# Substitutions in a minibinder against a CdiI domain protein

The starting design is a helical minibinder of 71 residues. It rests its fourth helix and the preceding loop against a largely helical surface of its target, a CdiI immunity protein domain-containing protein from Bacteroidota.

Target sequence: MNFESEFPQLTQFFGAYFPDADFENLTDKEVVSNYIADCNKSEASKKILKIVKEKELPALINNVEVHWEYVRDEANRYFENSQDALKWLNMIKKELEK

Starting binder: MSKVMKWLRENAEEVKDPKTPNEEIAEKIFEIPGLSSEEIVEELREAEKEFGDLFPPGRIRKLIVLARKRQ

Predicted structure:
């Protein structure tokens, strides 16, 4: 089972919002804020945000050793190891909980 | 209406479906005749502004990412 099958909503979030952040002069925290704002535009997308917050992100954090290279590549981020990815994921978790 | 925006409207059910892979949609957009990668990016940015919440969060943004990588 590949990452996209296990984490469909995170795949969309990471791959759509983070690779162009540098083009738009956005910090990663601002990227997360933009995702939240977009998800709050409809009841259907609020459900997507809930799935990310309550199901997919916790599961990914618990399995970061398996998946960190896919996350690095999908989000176009500079992780040297799984611990770098974990710190980044915990930042996202914190921003989503605000 | 731009060519990309017209295509998105005509294919809205496929584009709205979160199970449709982004890459599959992107390849079809890339086949629209008469458009460079730069023009596709610009027309997708216009579509993001005009179509607001019509498509799932990140759908059009991912298409922009894919169009920029095509260069």
């Amino acid at each position: 089972m590949n990452f996209e099958s296990e984490f469909p909503q995170l795949t969309q979030f990471f791959g759509a919002y983070f690779p162009d952040a540098d083009f738009e002069n956005l910090t990663d925290k601002e990227v997360v804020s933009n995702y939240i704002a977009d998800c709050n535009k409809s009841e259907a997308s609020k459900k997507i945000l809930k799935i990310v917050k309550e199901k997919e992100l916790p599961a990914l954090i618990n399995n970061v050793e398996v998946h960190w290279e896919y996350v690095r590549d999908e989000a176009n981020r500079y992780f040297e190891n799984s611990q770098d990815a974990l710190k980044w994921l915990n930042m996202i978790k914190k921003e989503l909980e605000k | 209406m731009s060519k990309v925006m017209k295509w998105l409207r005509e294919n809205a059910e496929e584009v709205k479906d979160p199970k449709t892979p982004n890459e599959e949609i992107a390849e079809k957009i890339f086949e629209i005749p008469g458009l460079s990668s730069e023009e596709i990016v610009e027309e997708l940015r216009e579509a993001e502004k005009e179509f607001g919440d019509l498509f799932p969060p990140g759908r059009i943004r991912k298409l922009i990412v894919l169009a920029r990588k095509r260069q």

The binder's D53, P57 and G58 form the loop contacts, while R61, K62, V65 and R68 line the helix. All structures here are models, and every gain, loss or tie in binding is computed rather than measured. Each variant is made from and compared with the reference, meaning the best design so far. Substitutions are always in the binder.

## 1. P57H and G58F

In the binder's loop, P57 rests on target C39 and S45, and the G58 backbone hydrogen-bonds to target Q12 and Y17. Say we introduce P57H and G58F: gain, loss or no real change in binding?

A large predicted loss. No reliable bound arrangement emerges. The bulky rings may crowd a closely fitting loop, though their effects cannot be separated.

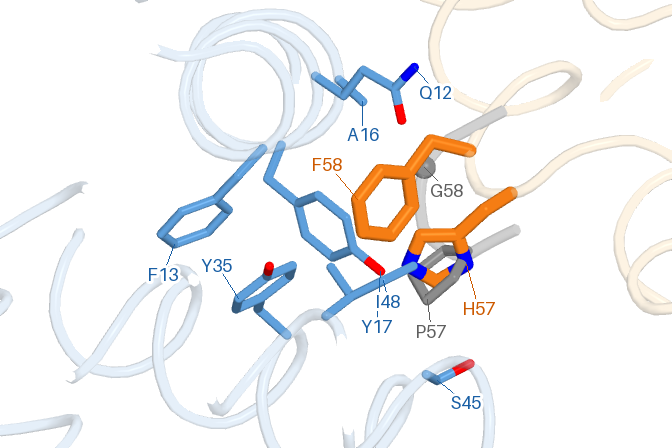
P57H and G58F near target Q12, Y17 and S45, with old side chains gray, new ones orange and target residues blue. These views use one predicted model apiece and draw its polar contacts as dashes; some don't hold up in repeat predictions, and the text doesn't count them.

## 2. D53G and R68S

Binder loop residue D53 lies against target K41, and R68 in helix 4 forms a salt bridge with target D20. What is the binding outcome of D53G with R68S?

A large computed reduction. The binder's placement becomes uncertain, plausibly because both the loop and the helix give up a contact.

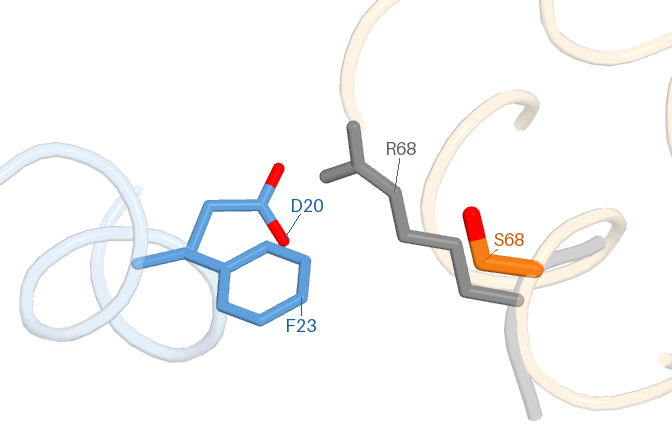
R68S beside target D20 and F23.

## 3. K62S and V65Y

On binder helix 4, K62 touches target G15 and A16 and pairs with target E74, while V65 covers target P19. Could K62S with V65Y weaken the interaction?

Yes, it is predicted to weaken greatly. No convincing complex forms. The lost charge, the oversized tyrosine or both could be responsible.

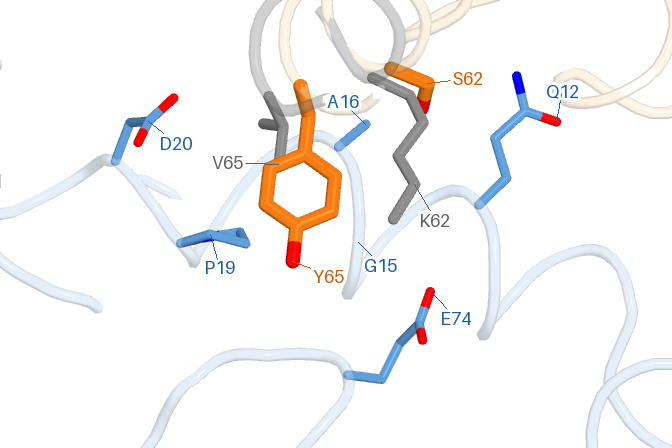
K62S and V65Y among target G15, A16, P19 and E74.

## 4. P18E

Binder P18 sits in a loop and makes no lasting target contact. If the P18E variant were built, would it beat the reference?

Most likely, yes: predicted binding improves. E18 hydrogen-bonds to target Q9, which may help, as may freeing the loop from proline's rigidity. P18E is carried forward.

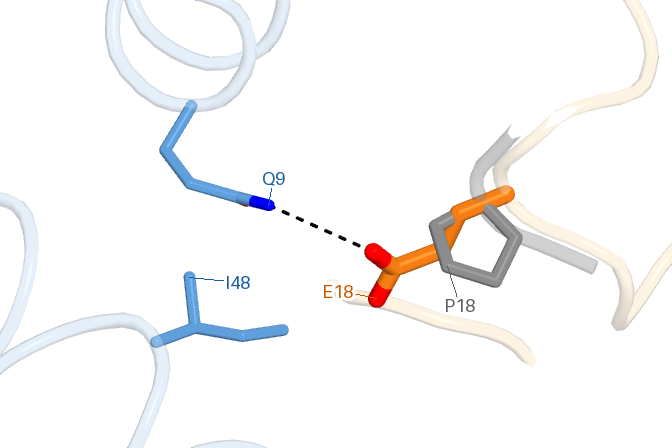
P18E beside target Q9 and I48.

## 5. V41L and G58S

Binder V41, in helix 3, has no regular target partner, while G58 bonds through its backbone to target Q12 and Y17. Say we make V41L and G58S: does binding rise, fall or hold?

It falls sharply in the prediction, leaving no dependable pose. Both variants replacing G58 fare this way, suggesting little room for a side chain, but neither changes it alone.

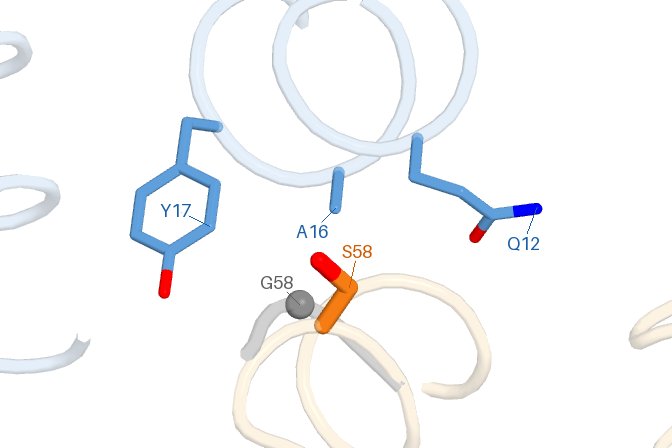
G58S near target Q12, A16 and Y17.

## 6. P57L

In the reference, loop residue P57 nestles against target C39, S45 and I48. What does P57L do to binding?

No meaningful shift is predicted. Leucine keeps those partners, reaches target Y35 and D38, and makes a backbone hydrogen bond to target Q12. However, binder D53 leaves target K41, and binder G58 loses its bond to target Y17. These changes may cancel, and proline stays.

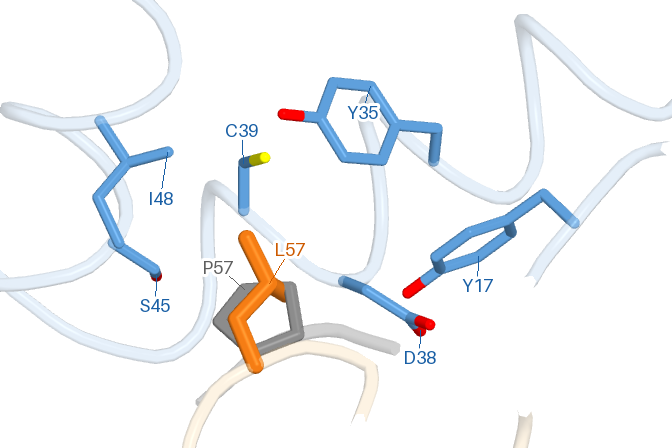
P57L among target Y35, D38, C39, S45 and I48.

## 7. E18F and R45S

The binder's E18 hydrogen-bonds to target Q9, and its R45, in helix 3, forms a salt bridge with target E24. Could E18F with R45S weaken the interaction?

Yes, modelled binding is weaker. F18 only grazes target Q9 and I48, and S45 has no stable partner, although binder P57 gains contact with target D38. Losing either polar interaction could explain the decline.

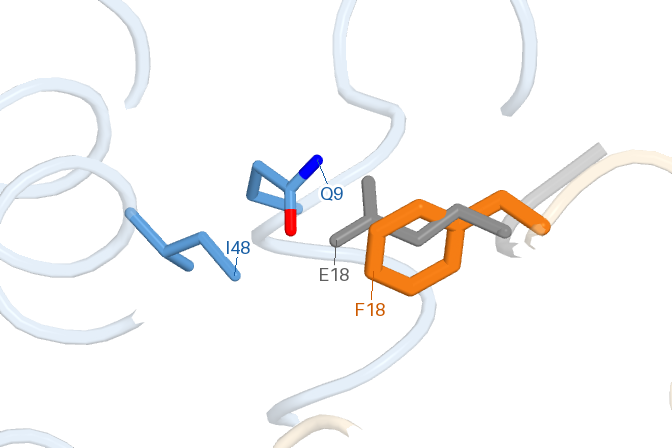
E18F next to target Q9 and I48.

## 8. K62S

Binder K62 lies across target G15 and A16 and pairs its charge with target E74. Would a variant carrying only K62S outdo the reference?

Probably not; it is expected to fall short. Serine merely brushes target Q12 and A16, and presumably lacks the length and charge this site favors. The loss is milder than in variant 3, hinting that V65Y adds harm there.

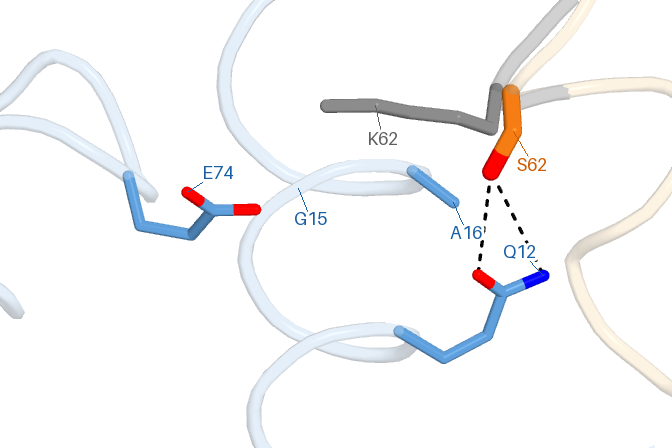
K62S with target Q12, G15, A16 and E74.

## 9. V65G

Binder V65, in helix 4, sits against the ring of target P19. Say we engineer V65G: gain, loss or no real change?

A large loss is predicted, and the binder has no well-defined placement. Glycine removes a nonpolar contact and tends to destabilize helices, so either effect may contribute.

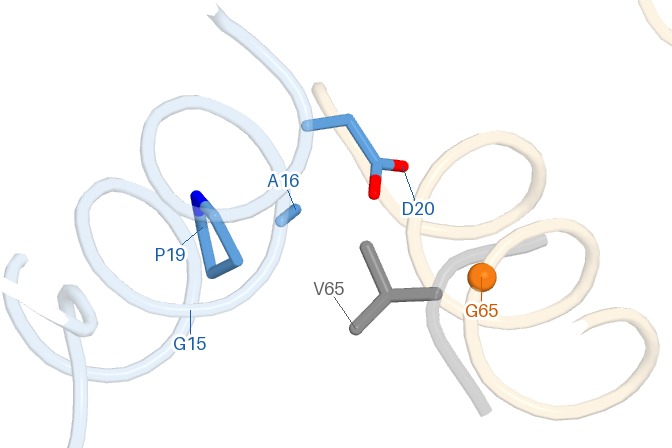
V65G near target A16, P19 and D20.

## 10. N22D

Binder N22, early in helix 2, hydrogen-bonds to target Q12. What is the binding outcome of N22D?

A predicted improvement. D22 hardly touches target Q12, so the contacts do not explain it. One possibility is that negative charge stabilizes the helix's amino end. N22D joins P18E in the reference.

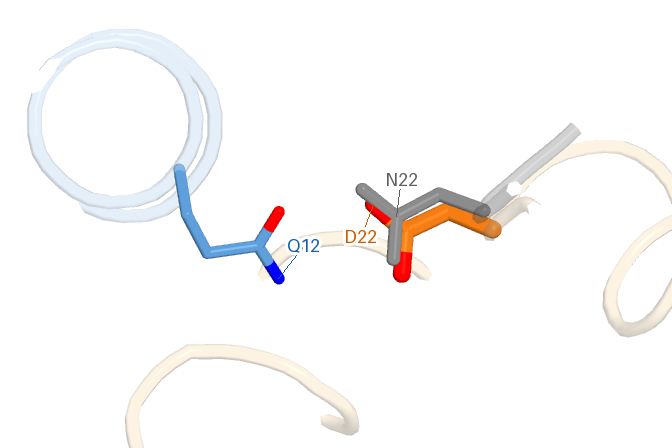
N22D beside target Q12.

## 11. K19E and V65R

Binder loop residue K19 makes no persistent target contact, while V65 rests on target A16 and P19. Could K19E with V65R weaken binding?

Yes, and the computed drop is large. E19 remains unengaged and R65 still meets target P19, but binder R68 stops packing against target D20. A long, charged side chain may suit this small nonpolar patch poorly, though K19E could also matter.

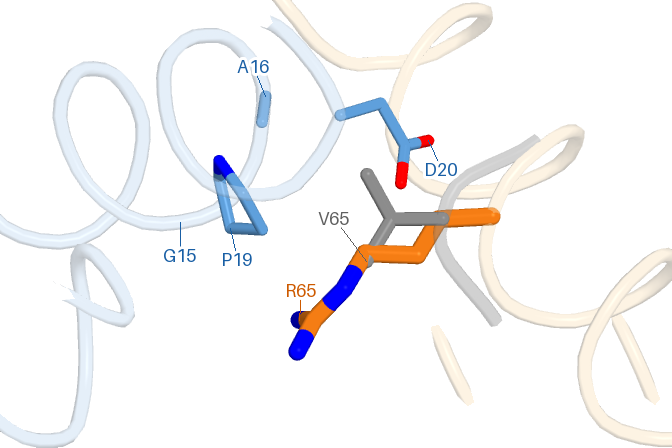
V65R near target A16, P19 and D20.

## 12. R9E and E48L

R9, in binder helix 1, has no consistent target partner, and E48, in helix 3, lies near the similarly charged target D38. If built, would a variant with R9E and E48L beat the reference?

Most likely, yes: modelled binding improves. Neither new residue holds a target contact. Relief of repulsion from target D38 is a plausible reason, but neither substitution is tested alone. Both enter the reference.

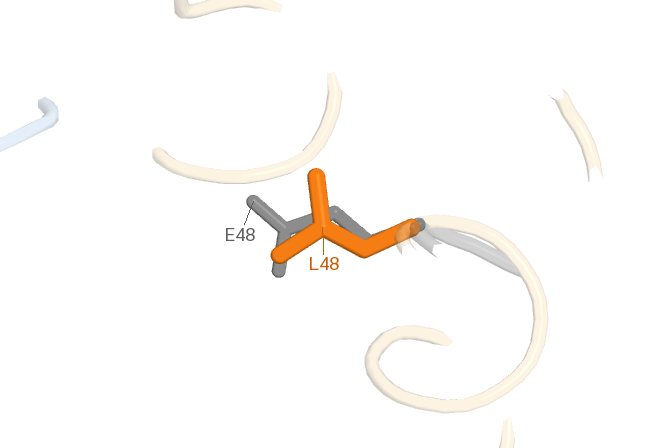
E48L, with no target residue close enough to be drawn.

## 13. R61Q

Binder R61, in helix 4, lies on target A16 and Y17 and forms a salt bridge with target D38. Say we introduce R61Q: is binding stronger, weaker or similar?

It is predicted to be far weaker, with no trustworthy bound pose. Glutamine is shorter and neutral, which suggests that the site depends on arginine's reach and charge.

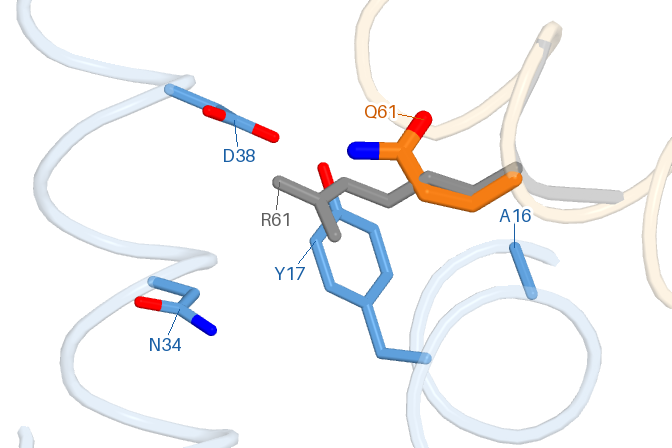
R61Q laid onto the earlier design's pose, with target A16, Y17, N34 and D38.

## 14. D53N

In the binder's loop, D53 leans on target K41. How does binding respond to D53N?

With a predicted reduction. Asparagine has a similar shape and still touches target K41, so the likely cost is the lost attraction between opposite charges.

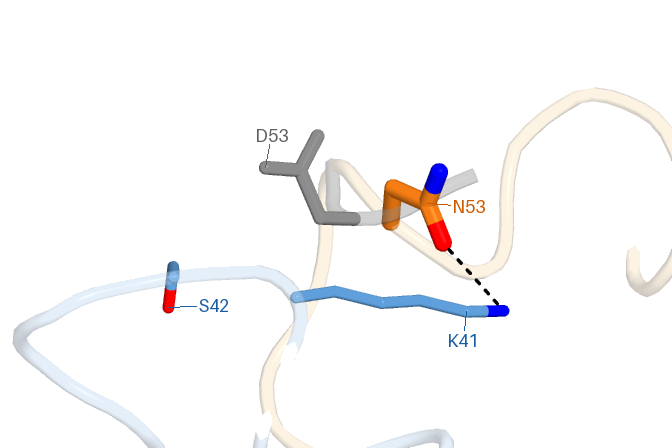
D53N beside target K41 and S42.

## 15. P57I

Binder P57 contacts target C39, S45 and I48. Could P57I weaken the interaction?

Unlikely; computed binding stays similar. Isoleucine meets target Y35, D38, C39 and S45. Binder D22 gains a hydrogen bond to target Q12 and binder D53 a salt bridge with target K41, while binder G58 loses its bond to target Y17. The trade appears even, and the reference is unchanged.

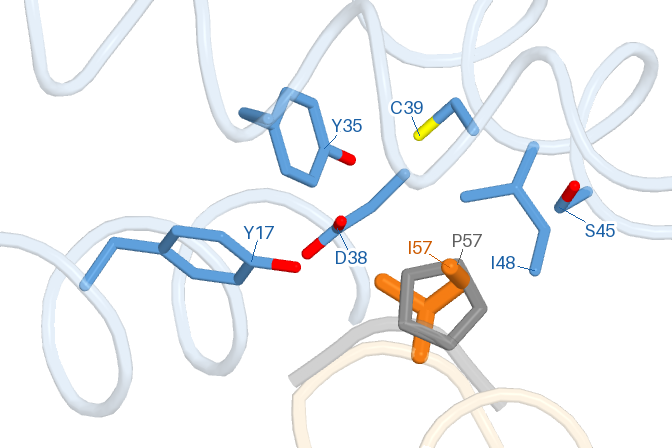
P57I among target Y17, Y35, D38, C39 and S45.

## 16. D22S

Binder D22, in helix 2, only skims target Q12. Would the D22S variant bind better than the reference?

Probably not; it is predicted to fall far short. Serine skims the same residue, and binder V65 loses contact with target A16. These small differences hardly account for the result. Since aspartate outperforms both asparagine and serine, its charge may be what counts.

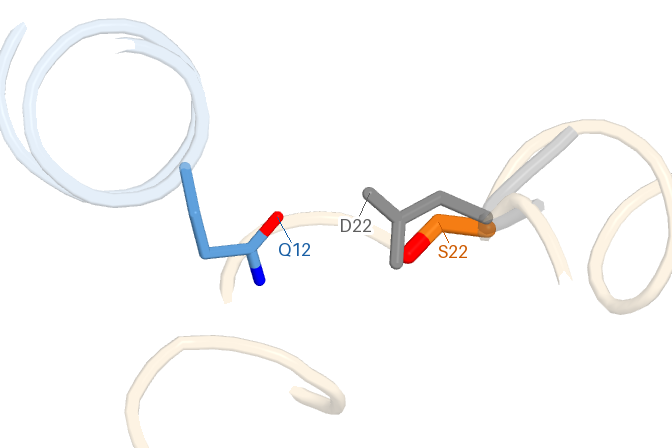
D22S next to target Q12.

## 17. E18K and P57L

In the binder's loops, E18 now only brushes target Q9 and I48, while P57 sits on target C39, S45 and I48. Say we combine E18K and P57L: gain, loss or no real change?

No real change is predicted, and neither is kept. K18 has no lasting contact, and L57 adds target Y35 and D38. Binder D22 and D53 gain bonds to target Q12 and K41 respectively, while binder G58 loses its bond to target Y17. Glutamate at position 18 may be dispensable, unless leucine masks its loss.

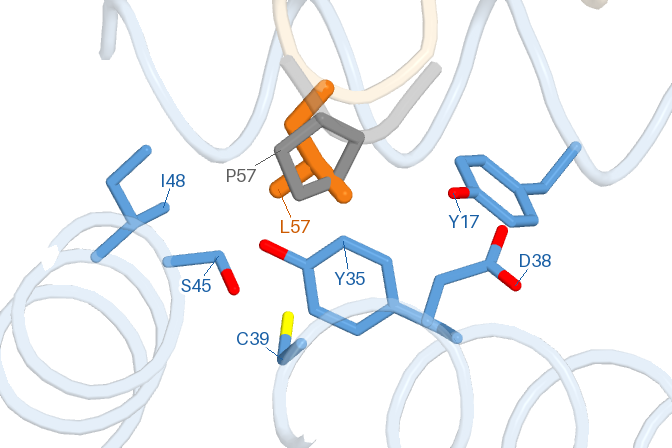
P57L near target Y17, Y35, D38, C39 and I48.

## 18. K62Q

Binder K62 touches target A16 and forms a salt bridge with target E74. What is the binding outcome of K62Q?

A large modelled reduction. Glutamine makes only glancing contact with target Q12, and the binder shifts, losing the packing of its P57 on target I48 and its R68 on target D20. As with K62S, the missing salt bridge is a likely cause.

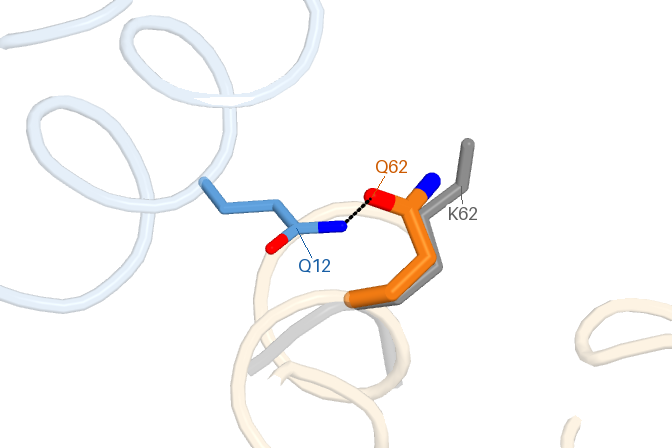
K62Q near target Q12, with the old binder laid onto the new pose.

## 19. P57Q

The ring of binder P57 lies against target C39, S45 and I48. Could P57Q weaken binding?

Yes, it is expected to weaken severely. Glutamine contacts target D38 and K41 instead, and binder G58 loses its bond to target Y17. Leucine and isoleucine also sacrifice that bond, but seem to compensate with nonpolar packing that glutamine cannot match.

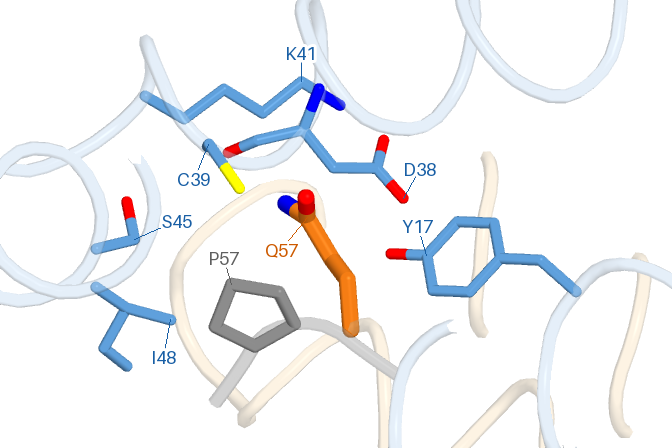
P57Q among target Y17, D38, C39 and K41.

## The resulting design and what the target favors

The best design is variant 12, which carries R9E, P18E, N22D and E48L. It is predicted to bind far better than the start, through a confidently modelled interface.

Final binder: MSKVMKWLEENAEEVKDEKTPDEEIAEKIFEIPGLSSEEIVEELREALKEFGDLFPPGRIRKLIVLARKRQ

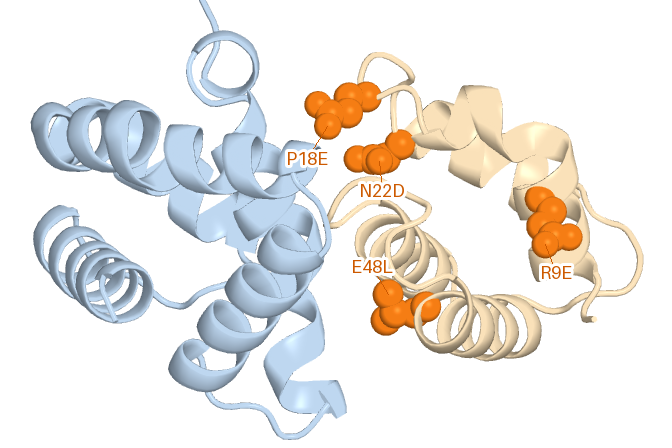
The whole final complex, with the target pale blue, the binder pale orange and side chains that differ from the start as orange spheres.

The predictions favor long, positive side chains facing the target's acidic residues. The clearest cases are binder R61 with target D38 and binder K62 with target E74. Binder R68 pairs with target D20 and E24, and binder R45 with target E24, though these arginines are only tested alongside other substitutions. Target K41 favors the opposite charge, supplied by binder D53.

For packing, the models favor a compact nonpolar residue such as valine at binder position 65, over target A16 and P19. Position 57 accepts proline, leucine or isoleucine, and position 58 appears best left as glycine, its backbone bonded to target Q12 and Y17.

The predicted gains arise outside this core, from glutamate replacing proline at binder position 18, aspartate at 22, and R9E together with E48L. The predictions argue against neutralizing binder positions 22, 53, 61 or 62, and against glutamine at 57 or glycine at 65. More tentatively, they discourage a side chain at 58, a bulky one at 65, and an acidic one near target D38.